The target is 7,8-dihydroneopterin aldolase from Clostridia, an enzyme of folate biosynthesis. The site combines strand and loop residues with one face of a helix, and the binder is a nanobody, numbered here sequentially along its chain.

Target sequence: MPFWEKVKEMDGRITLKGIKLYGFHGILPHERKKGQVFEIDVEVDLIWDKGIFRDTLENTVDYSQIYGAVVEVFNSKRYNLIEALACTLAERIIRDFPVKKVEVRVRKPNAPVGGQIDFAEVSAVMYGDLRDS

Starting nanobody: QVQLQESGGGLVQPGGSLRLSCAASGSISSFYLMGWYRQPPGKQREWVATIDRNDYAVYADSVKGRFAISRDNAKNTVYLQMNDLKPEDTAVYYCNAIEGRDVSWGQGTQVTVSS

Here is the predicted structure of the unmutated complex.
Amino acid sequence: MPFWEKVKEMDGRITLKGIKLYGFHGILPHERKKGQVFEIDVEVDLIWDKGIFRDTLENTVDYSQIYGAVVEVFNSKRYNLIEALACTLAERIIRDFPVKKVEVRVRKPNAPVGGQIDFAEVSAVMYGDLRDS
Amino acid sequence: QVQLQESGGGLVQPGGSLRLSCAASGSISSFYLMGWYRQPPGKQREWVATIDRNDYAVYADSVKGRFAISRDNAKNTVYLQMNDLKPEDTAVYYCNAIEGRDVSWGQGTQVTVSS
């Protein structure tokens, strides 16, 4: 088989950065009652084969569907810990999309850490079944 | 900060319809996200629907197929069309808007679904 007939895989990444959602996550009474704006980043790693050059959605992941999944998870339950929210988001994305890796970052402004900071951020990374050698 | 005012609530029978309006005191075209939330009697406020500035809408499972969120930038108003209303939809309905890190809330409008 000629060398150029062998399909080469391309490592790809899709990033949704700076998703802003209003929610009531947190353990403090004012967080549960008043809520706040959270920021979320999603990075997914996937593999594109030569089919990507057909320029059709069937050869990639539709990032608008990733965004919809983020909004659904974020709003379906109130979380005490943004760690739990980040992990649940990562699990949902790995489950629903054909990606080899996801990283989710969740930022909470004015976190109660005993001093002033711009935000607290947690990151969750999960690996899917589509990892190839 | 923009002021938001909800209207259109009232008493309706099960299976009925209502349209809620959320009028803003200024332009809504720059808002990152607008939404509807509700607080049922004795419960915490819960999310109903959101719409972004590209008119991409997302809904809570409990209202999918029955409720529709929309916006009219010319009128600076966000709407919630509520169809096939059920007793469990009874709540105070609030709208909000996100601009940057700032959030504005309306004062709420009561929706009561009762026979």
């Amino acid at each position: 088989m000629p060398f150029w007939e062998k399909v080469k895989e391309m490592d790809g990444r899709i990033t949704l950065k700076g998703i802003k959602l209003y929610g009531f996550h947190g353990i403090l009474p004012h967080e549960r009652k008043k809520g706040q704006v959270f920021e979320i980043d999603v990075e997914v790693d996937l593999i594109w084969d030569k089919g990507i050059f057909r320029d059709t959605l069937e050869n990639t992941v539709d990032y608008s569907q990733i965004y919809g999944a983020v909004v659904e998870v974020f709003n379906s339950k109130r979380y005490n810990l943004i760690e739990a929210l980040a992990c649940t988001l990562a699990e949902r994305i790995i489950r629903d999309f054909p990606v080899k890796k996801v990283e989710v970052r969740v930022r909470k402004p004015n976190a109660p850490v005993g001093g002033q900071i711009d935000f607290a951020e947690v990151s969750a990374v999960m690996y899917g079944d589509l990892r190839d050698s | 900060q923009v002021q938001l005012q909800e209207s259109g609530g009232g008493l309706v029978q099960p299976g009925g319809s209502l349209r809620l309006s959320c009028a803003a005191s200024g332009s809504i075209s720059s808002f990152y996200l607008m939404g509807w939330y509700r607080q049922p009697p004795g419960k915490q406020r819960e999310w109903v629907a959101t719409i972004d500035r590209n008119d991409y809408a997302v809904y809570a499972d409990s209202v999918k197929g029955r409720f529709a969120i929309s916006r009219d930038n010319a009128k600076n108003t966000v709407y919630l069309q509520m169809n096939d209303l059920k007793p469990e939809d009874t709540a105070v309905y609030y709208c909000n808007a996100i601009e940057g890190r700032d959030v504005s809330w309306g004062q709420g409008t009561q929706v009561t679904v009762s026979s």

At the outset, the nanobody's CDR1 and CDR3 loops lie against the target's Lys20, Leu21, Tyr22, Val37 and Pro109, while CDR2 meets the helix from Ser64 to Val71. Framework residues reach the target's Tyr22, Phe24, Val71, Glu72 and Asn75. Every structure and outcome below comes from a computer model's reading of the interface, not from an experiment. All substitutions are in the nanobody, and each mutant is made from, and compared with, the running best.

What does R101F do in CDR3, where Arg101 rests against the target's Pro109? It is predicted to strengthen binding, and the mutant becomes the running best. Phe101 keeps Pro109 and also covers the target's Lys20, Val37 and Glu39. The added packing may help, as may removing a positive charge near Lys20.

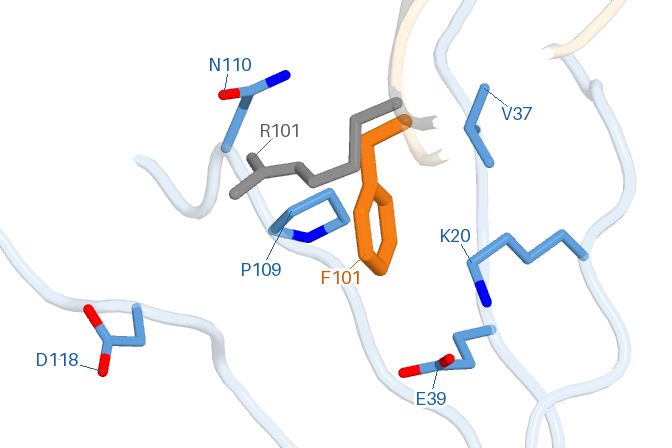
R101F beside the target's Lys20, Val37, Glu39 and Pro109, with the old side chain gray, the new one orange and target residues blue. Only one of the repeated predictions is pictured each time, with dashes for its possible hydrogen bonds; the text follows the consensus of the predictions, so the two can differ.

How do L33T and V103A fare together, given that Leu33 in CDR1 now only grazes the target's Lys20, Leu21 and Tyr67, and Val103 in CDR3 packs against its Tyr22? The modelled interaction gets stronger, and both are carried forward. Thr33 stays in light contact and Ala103 still meets Tyr22. The binder's Tyr37 gains a hydrogen bond to the Tyr22 backbone, and its Ile98 reaches Lys20. Smaller side chains may let the surfaces settle closer, though neither substitution can be credited alone.

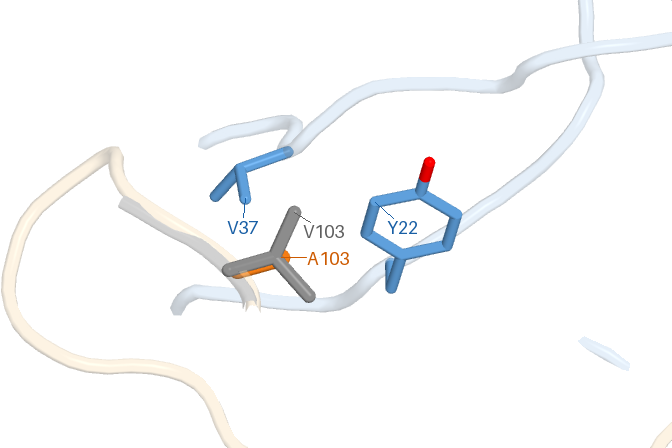
V103A with the target's Tyr22 and Val37.

Asn96 brushes the target's Tyr22, and Ala103 sits against the same residue; what follows from N96S with A103I? This mutant ranks lower. Ser96 has no lasting contact, while Ile103 still packs against Tyr22. The binder's Tyr37 trades its backbone hydrogen bond for packing on that residue. Either the added bulk at 103 or the shorter side chain at 96 could be disturbing the fit.

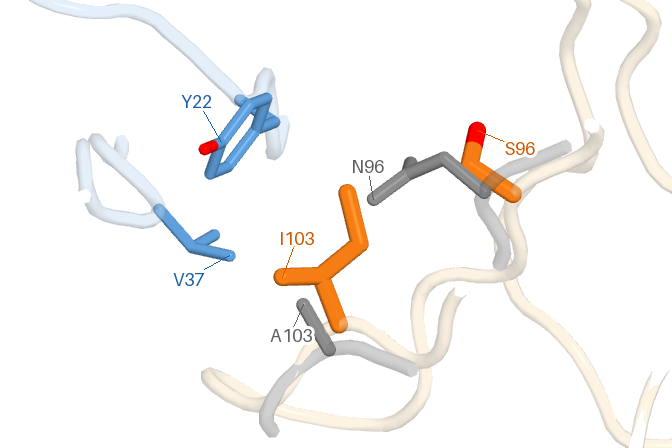
A103I and N96S near the target's Tyr22 and Val37.

In CDR2, Asp52 skims the target's Tyr67, while Tyr56 lies against Ser64 and Tyr67 and hydrogen-bonds to the Ser64 backbone. What is the effect of D52E with Y56R? The pair is expected to reduce affinity. Glu52 packs against Tyr67 and hydrogen-bonds to it, and the binder's Arg45 reaches the target's Phe24, but Arg56 retains only the Ser64 packing. The new contacts may not make up for losing an aromatic ring against Tyr67.

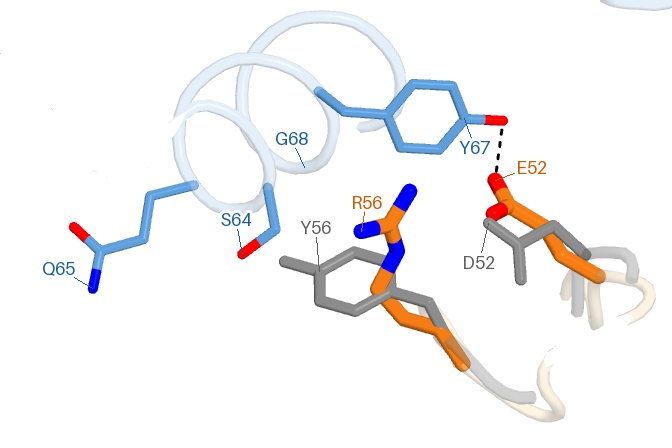
Y56R and D52E by the target's Ser64, Gln65, Tyr67 and Gly68.

What if Y56F removes the hydroxyl from that same tyrosine, while F101L replaces the ring covering the target's Lys20, Val37, Glu39 and Pro109? Predicted binding is about the same, so the running best stands. Phe56 loses the hydrogen bond but packs against the target's Ser64, Tyr67 and Gly68, and the binder's Val58 reaches Glu72. Leu101 keeps Lys20 and Glu39. Unless the substitutions offset each other, the ring at 56 seems to matter more than its hydroxyl.

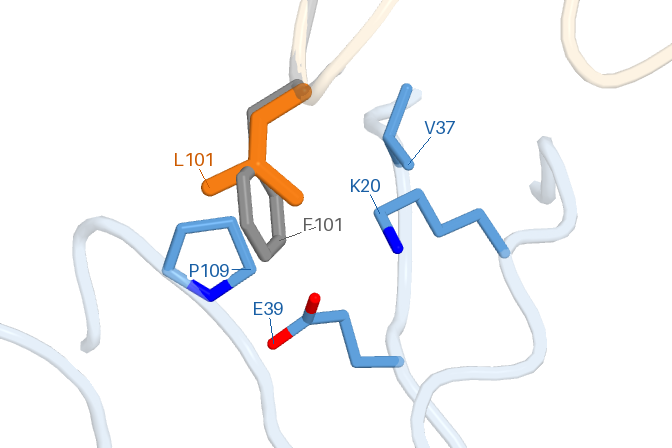
F101L with the target's Lys20, Val37, Glu39 and Pro109.

Ile98 in CDR3 nestles among the target's Lys20, Leu21, Tyr22 and Val37, close to the patch under Phe101. How does the design respond to I98D with F101R? The pair is predicted to impair binding severely. The model finds no reliable placement for the nanobody, so new contacts cannot be read. Burying a carboxylate among largely nonpolar groups is probably costly, and arginine also undoes the earlier gain at 101.

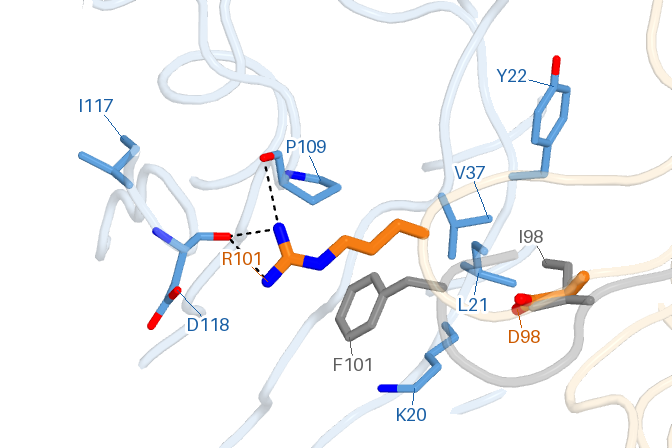
F101R and I98D with the target's Lys20, Leu21, Tyr22, Val37 and Pro109.

Does D102E matter, when Asp102 has only glancing contact with the target's Val37? The ranking hardly moves, and the substitution is not kept. Glu102 is just as peripheral, which probably explains why an extra methylene with the same charge makes so little difference.

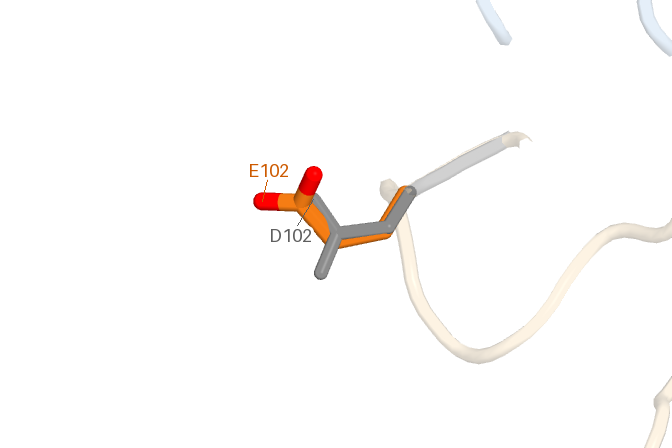
D102E, with no target residue close enough to be drawn.

What comes of Y56W with V58E, replacing the tyrosine on the target's Ser64 and Tyr67 and the valine on its Val71? The modelled interaction gets weaker. Trp56 keeps the Ser64 packing but loses Tyr67 and the hydrogen bond. Glu58 lies against Gly68 and Val71, and the binder's Arg45 meets Phe24. The larger ring may fit the helix poorly, and an acid may be unwelcome near the target's Val71 and Glu72.

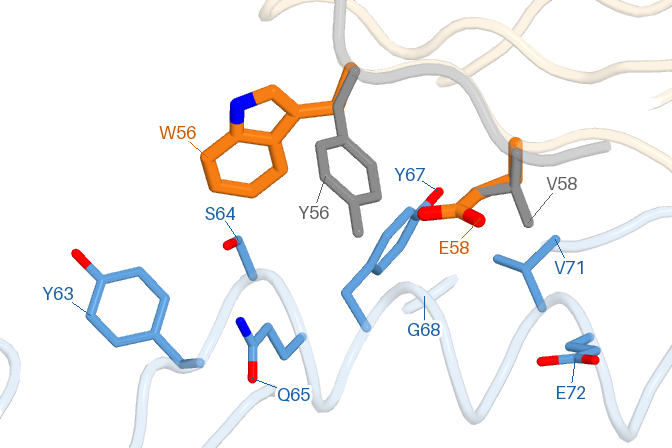
Y56W and V58E along the target's Ser64, Tyr67, Gly68, Val71 and Glu72.

Suppose F101D puts an acid where the ring covers the target's Lys20, Val37, Glu39 and Pro109: what then? Expected affinity is essentially unchanged, and Phe101 stays. Asp101 gives up the packing and forms a salt bridge with Lys20. The charge pair may compensate, suggesting that the earlier gain here does not depend on an aromatic ring.

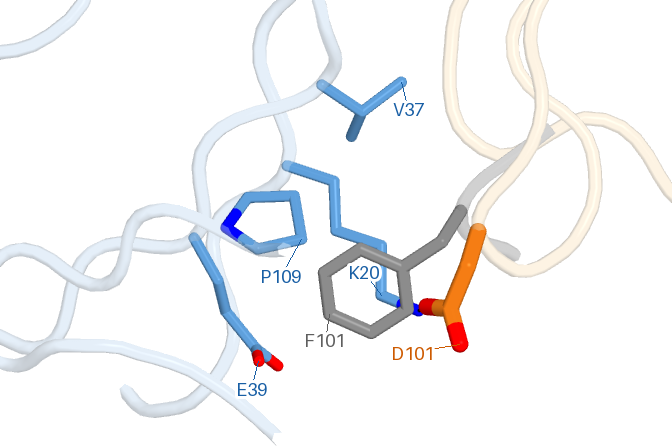
F101D near the target's Lys20, Val37, Glu39 and Pro109.

Where does N96G leave the design, considering that Asn96 makes only light contact with the target's Tyr22? It is predicted to weaken binding. Gly96 has no persistent contact with the target. So small a loss hardly explains the result; asparagine may also support the base of CDR3, which glycine would leave more flexible.

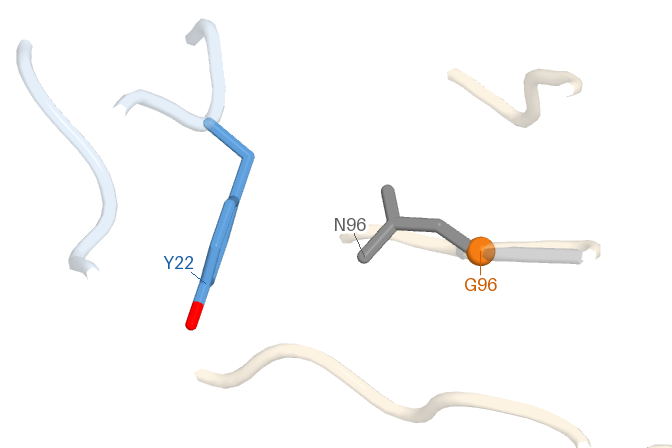
N96G beside the target's Tyr22.

How does I98D behave alongside G100E, with Ile98 seated on the target's Lys20, Leu21, Tyr22 and Val37, and Gly100 at the fringe of Lys20 and Val37? The mutant ranks far lower, and its position on the target is too uncertain to interpret. Both mutants carrying Asp98 behave this way, which points to the lost isoleucine, although neither isolates that substitution.

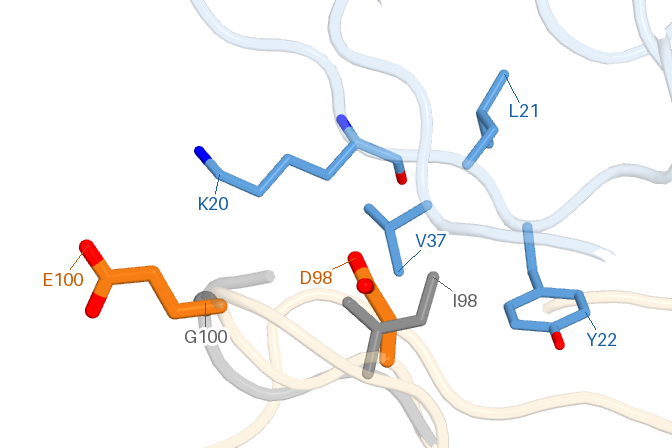
I98D and G100E laid onto the earlier design's pose, with the target's Lys20, Leu21, Tyr22 and Val37.

What about G100K by itself, at the glycine that skirts the target's Lys20 and Val37? Predicted binding stays level, and glycine is retained. Lys100 makes the same faint contacts, while the binder's Thr33 gains a hydrogen bond to the Lys20 backbone. The long side chain probably points toward solvent, where its charge matters little.

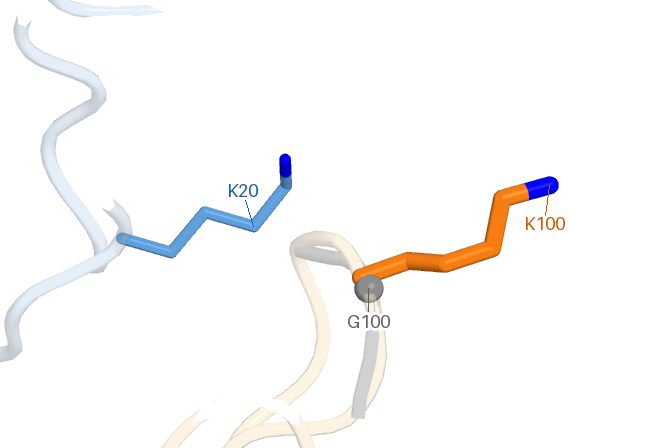
G100K near the target's Lys20.

I98M exchanges one nonpolar side chain for another against the target's Lys20, Leu21, Tyr22 and Val37; what is the result? It is expected to reduce affinity sharply. Met98 touches the same residues, so the contacts alone do not explain the drop. Isoleucine's rigid, branched shape may fill this spot, or hold the loop, in a way that flexible methionine cannot.

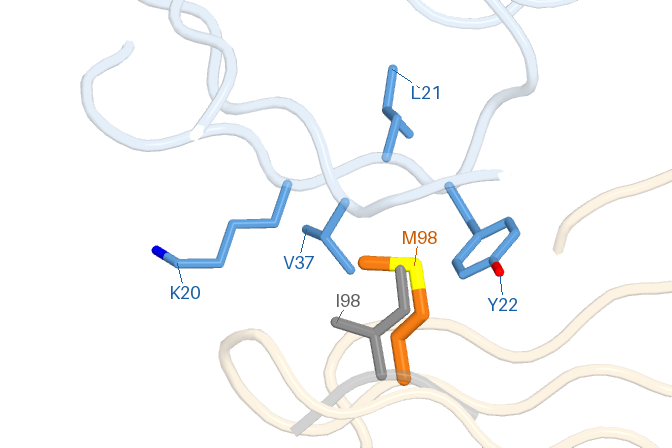
I98M among the target's Lys20, Leu21, Tyr22 and Val37.

What happens when F101Y adds a hydroxyl to the ring lying over the target's Lys20, Val37, Glu39 and Pro109? The modelled interaction is much as before, and the running best is unchanged. Tyr101 packs against Lys20 and Glu39 and hydrogen-bonds to Glu39, but leaves Val37 and Pro109. This looks like an even trade of packing for a polar contact.

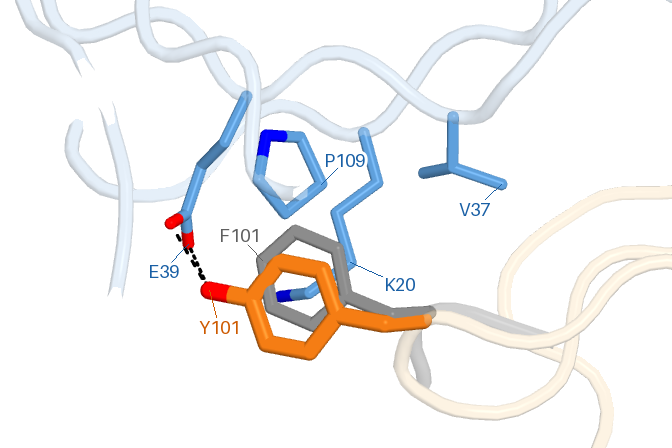
F101Y with the target's Lys20, Val37, Glu39 and Pro109.

Asn96 lightly touches the target's Tyr22, as Gly100 does its Lys20 and Val37. How do the larger side chains of N96W and G100L fare? Together they are predicted to impair binding. Trp96 packs against Tyr22 and Leu100 remains peripheral. The binder's Thr33 bonds to the Lys20 backbone and its Arg45 meets Phe24, but Phe101 loses Pro109. Since position 100 accepts lysine, the likelier cause is tryptophan shifting CDR3.

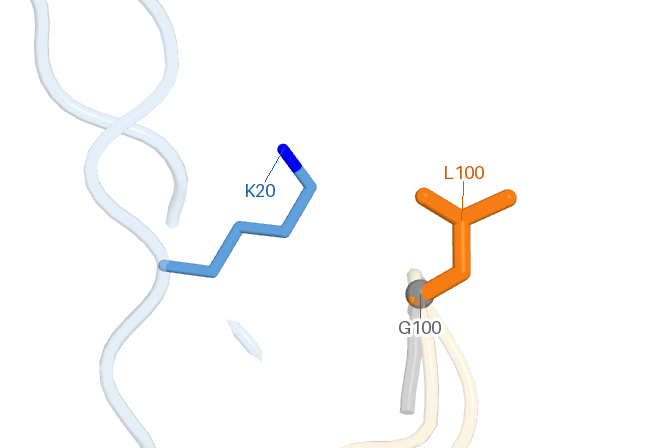
G100L near the target's Lys20.

Tyr32 in CDR1 now packs against the target's Ile19 and Lys20 and hydrogen-bonds to its Gly18 backbone. What does Y32S do, paired with G100A at the edge of Lys20 and Val37? The mutant ranks about level and is set aside. Ser32 only grazes Lys20, Ala100 stays marginal, and the binder's Thr33 bonds to the Lys20 backbone. The tyrosine's contacts appear dispensable, or are offset by that bond.

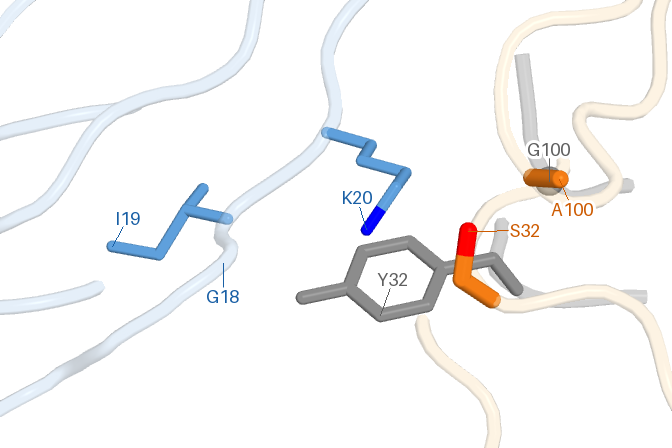
Y32S and G100A by the target's Gly18, Ile19 and Lys20.

What of Y32E with F101S, replacing both the tyrosine on the target's Gly18, Ile19 and Lys20 and the phenylalanine on its Lys20, Val37, Glu39 and Pro109? The pair is expected to enhance affinity, and this mutant becomes the running best. Glu32 packs against Lys20, while Ser101 keeps Pro109 and forms a backbone hydrogen bond to the target's Asn110. The binder's Thr33 bonds to the Lys20 backbone, and its Asn96 settles against Tyr22. An acid may suit the lysine, although no salt bridge appears, and serine may let the loop approach Asn110. Their separate contributions are unknown.

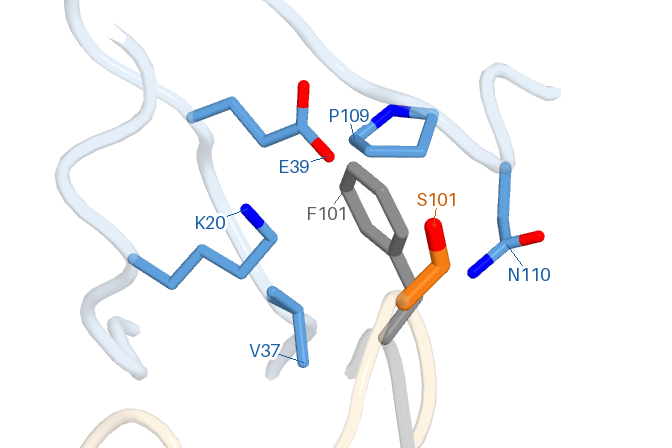
F101S with the target's Lys20, Val37, Glu39, Pro109 and Asn110.

Thr50 lies just within reach of the target's Leu21, Tyr67, Val71 and Asn75, and Ser101 meets its Pro109 and Asn110. What is the outcome of T50R with S101D? The modelled interaction gets much weaker, and neither is kept. Arg50 packs against Leu21 and Val71 and bonds to the Lys20 backbone, while Asp101 leaves Pro109 and Asn110 for a salt bridge with Lys20. The binder's Thr33 loses its hydrogen bond and Asn96 its packing. Aspartate at 101 is tolerated in the earlier background, so a bulky, charged arginine in a nonpolar spot is the likelier cause, though this is not isolated.

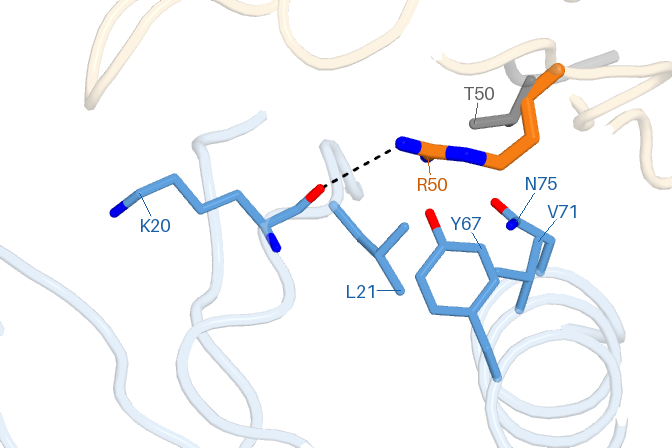
T50R among the target's Lys20, Leu21, Tyr67, Val71 and Asn75.

The overall best differs from the start by Y32E, L33T, R101S and V103A. It ranks far higher than the starting nanobody, and its interface is predicted with confidence.

Final nanobody: QVQLQESGGGLVQPGGSLRLSCAASGSISSFETMGWYRQPPGKQREWVATIDRNDYAVYADSVKGRFAISRDNAKNTVYLQMNDLKPEDTAVYYCNAIEGSDASWGQGTQVTVSS

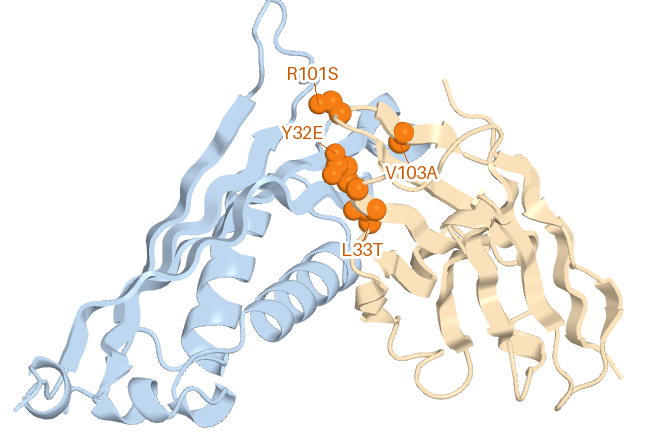
The whole final complex, with the target pale blue, the binder pale orange and side chains that differ from the start as orange spheres.

The predictions favor a binder that keeps Ile98 seated on the target's Lys20, Leu21, Tyr22 and Val37. Around the target's Tyr22, they favor Asn96 and a small residue at 103, alongside hydrogen bonds from framework Tyr37 and Trp105. On the helix, they favor tyrosine or phenylalanine at 56 against Tyr67. The best design also retains Trp47 and Val58 against the target's Val71, and a salt bridge from its Lys64 to Glu72, though their individual contributions are untested.

Near the target's Lys20, the preferred combination is the binder's Glu32, Thr33 and Ser101, with the serine reaching Pro109 and Asn110. Position 101 accepts varied side chains, with arginine the least favored, and positions 100 and 102 seem permissive. The predictions argue against replacing Ile98, even with methionine, and against shrinking or enlarging Asn96. From paired substitutions, they also caution against arginine at 50, arginine or tryptophan at 56, an acid at 58 and bulk at 103. Across these mutants, a close fit seems to count for more than an added contact.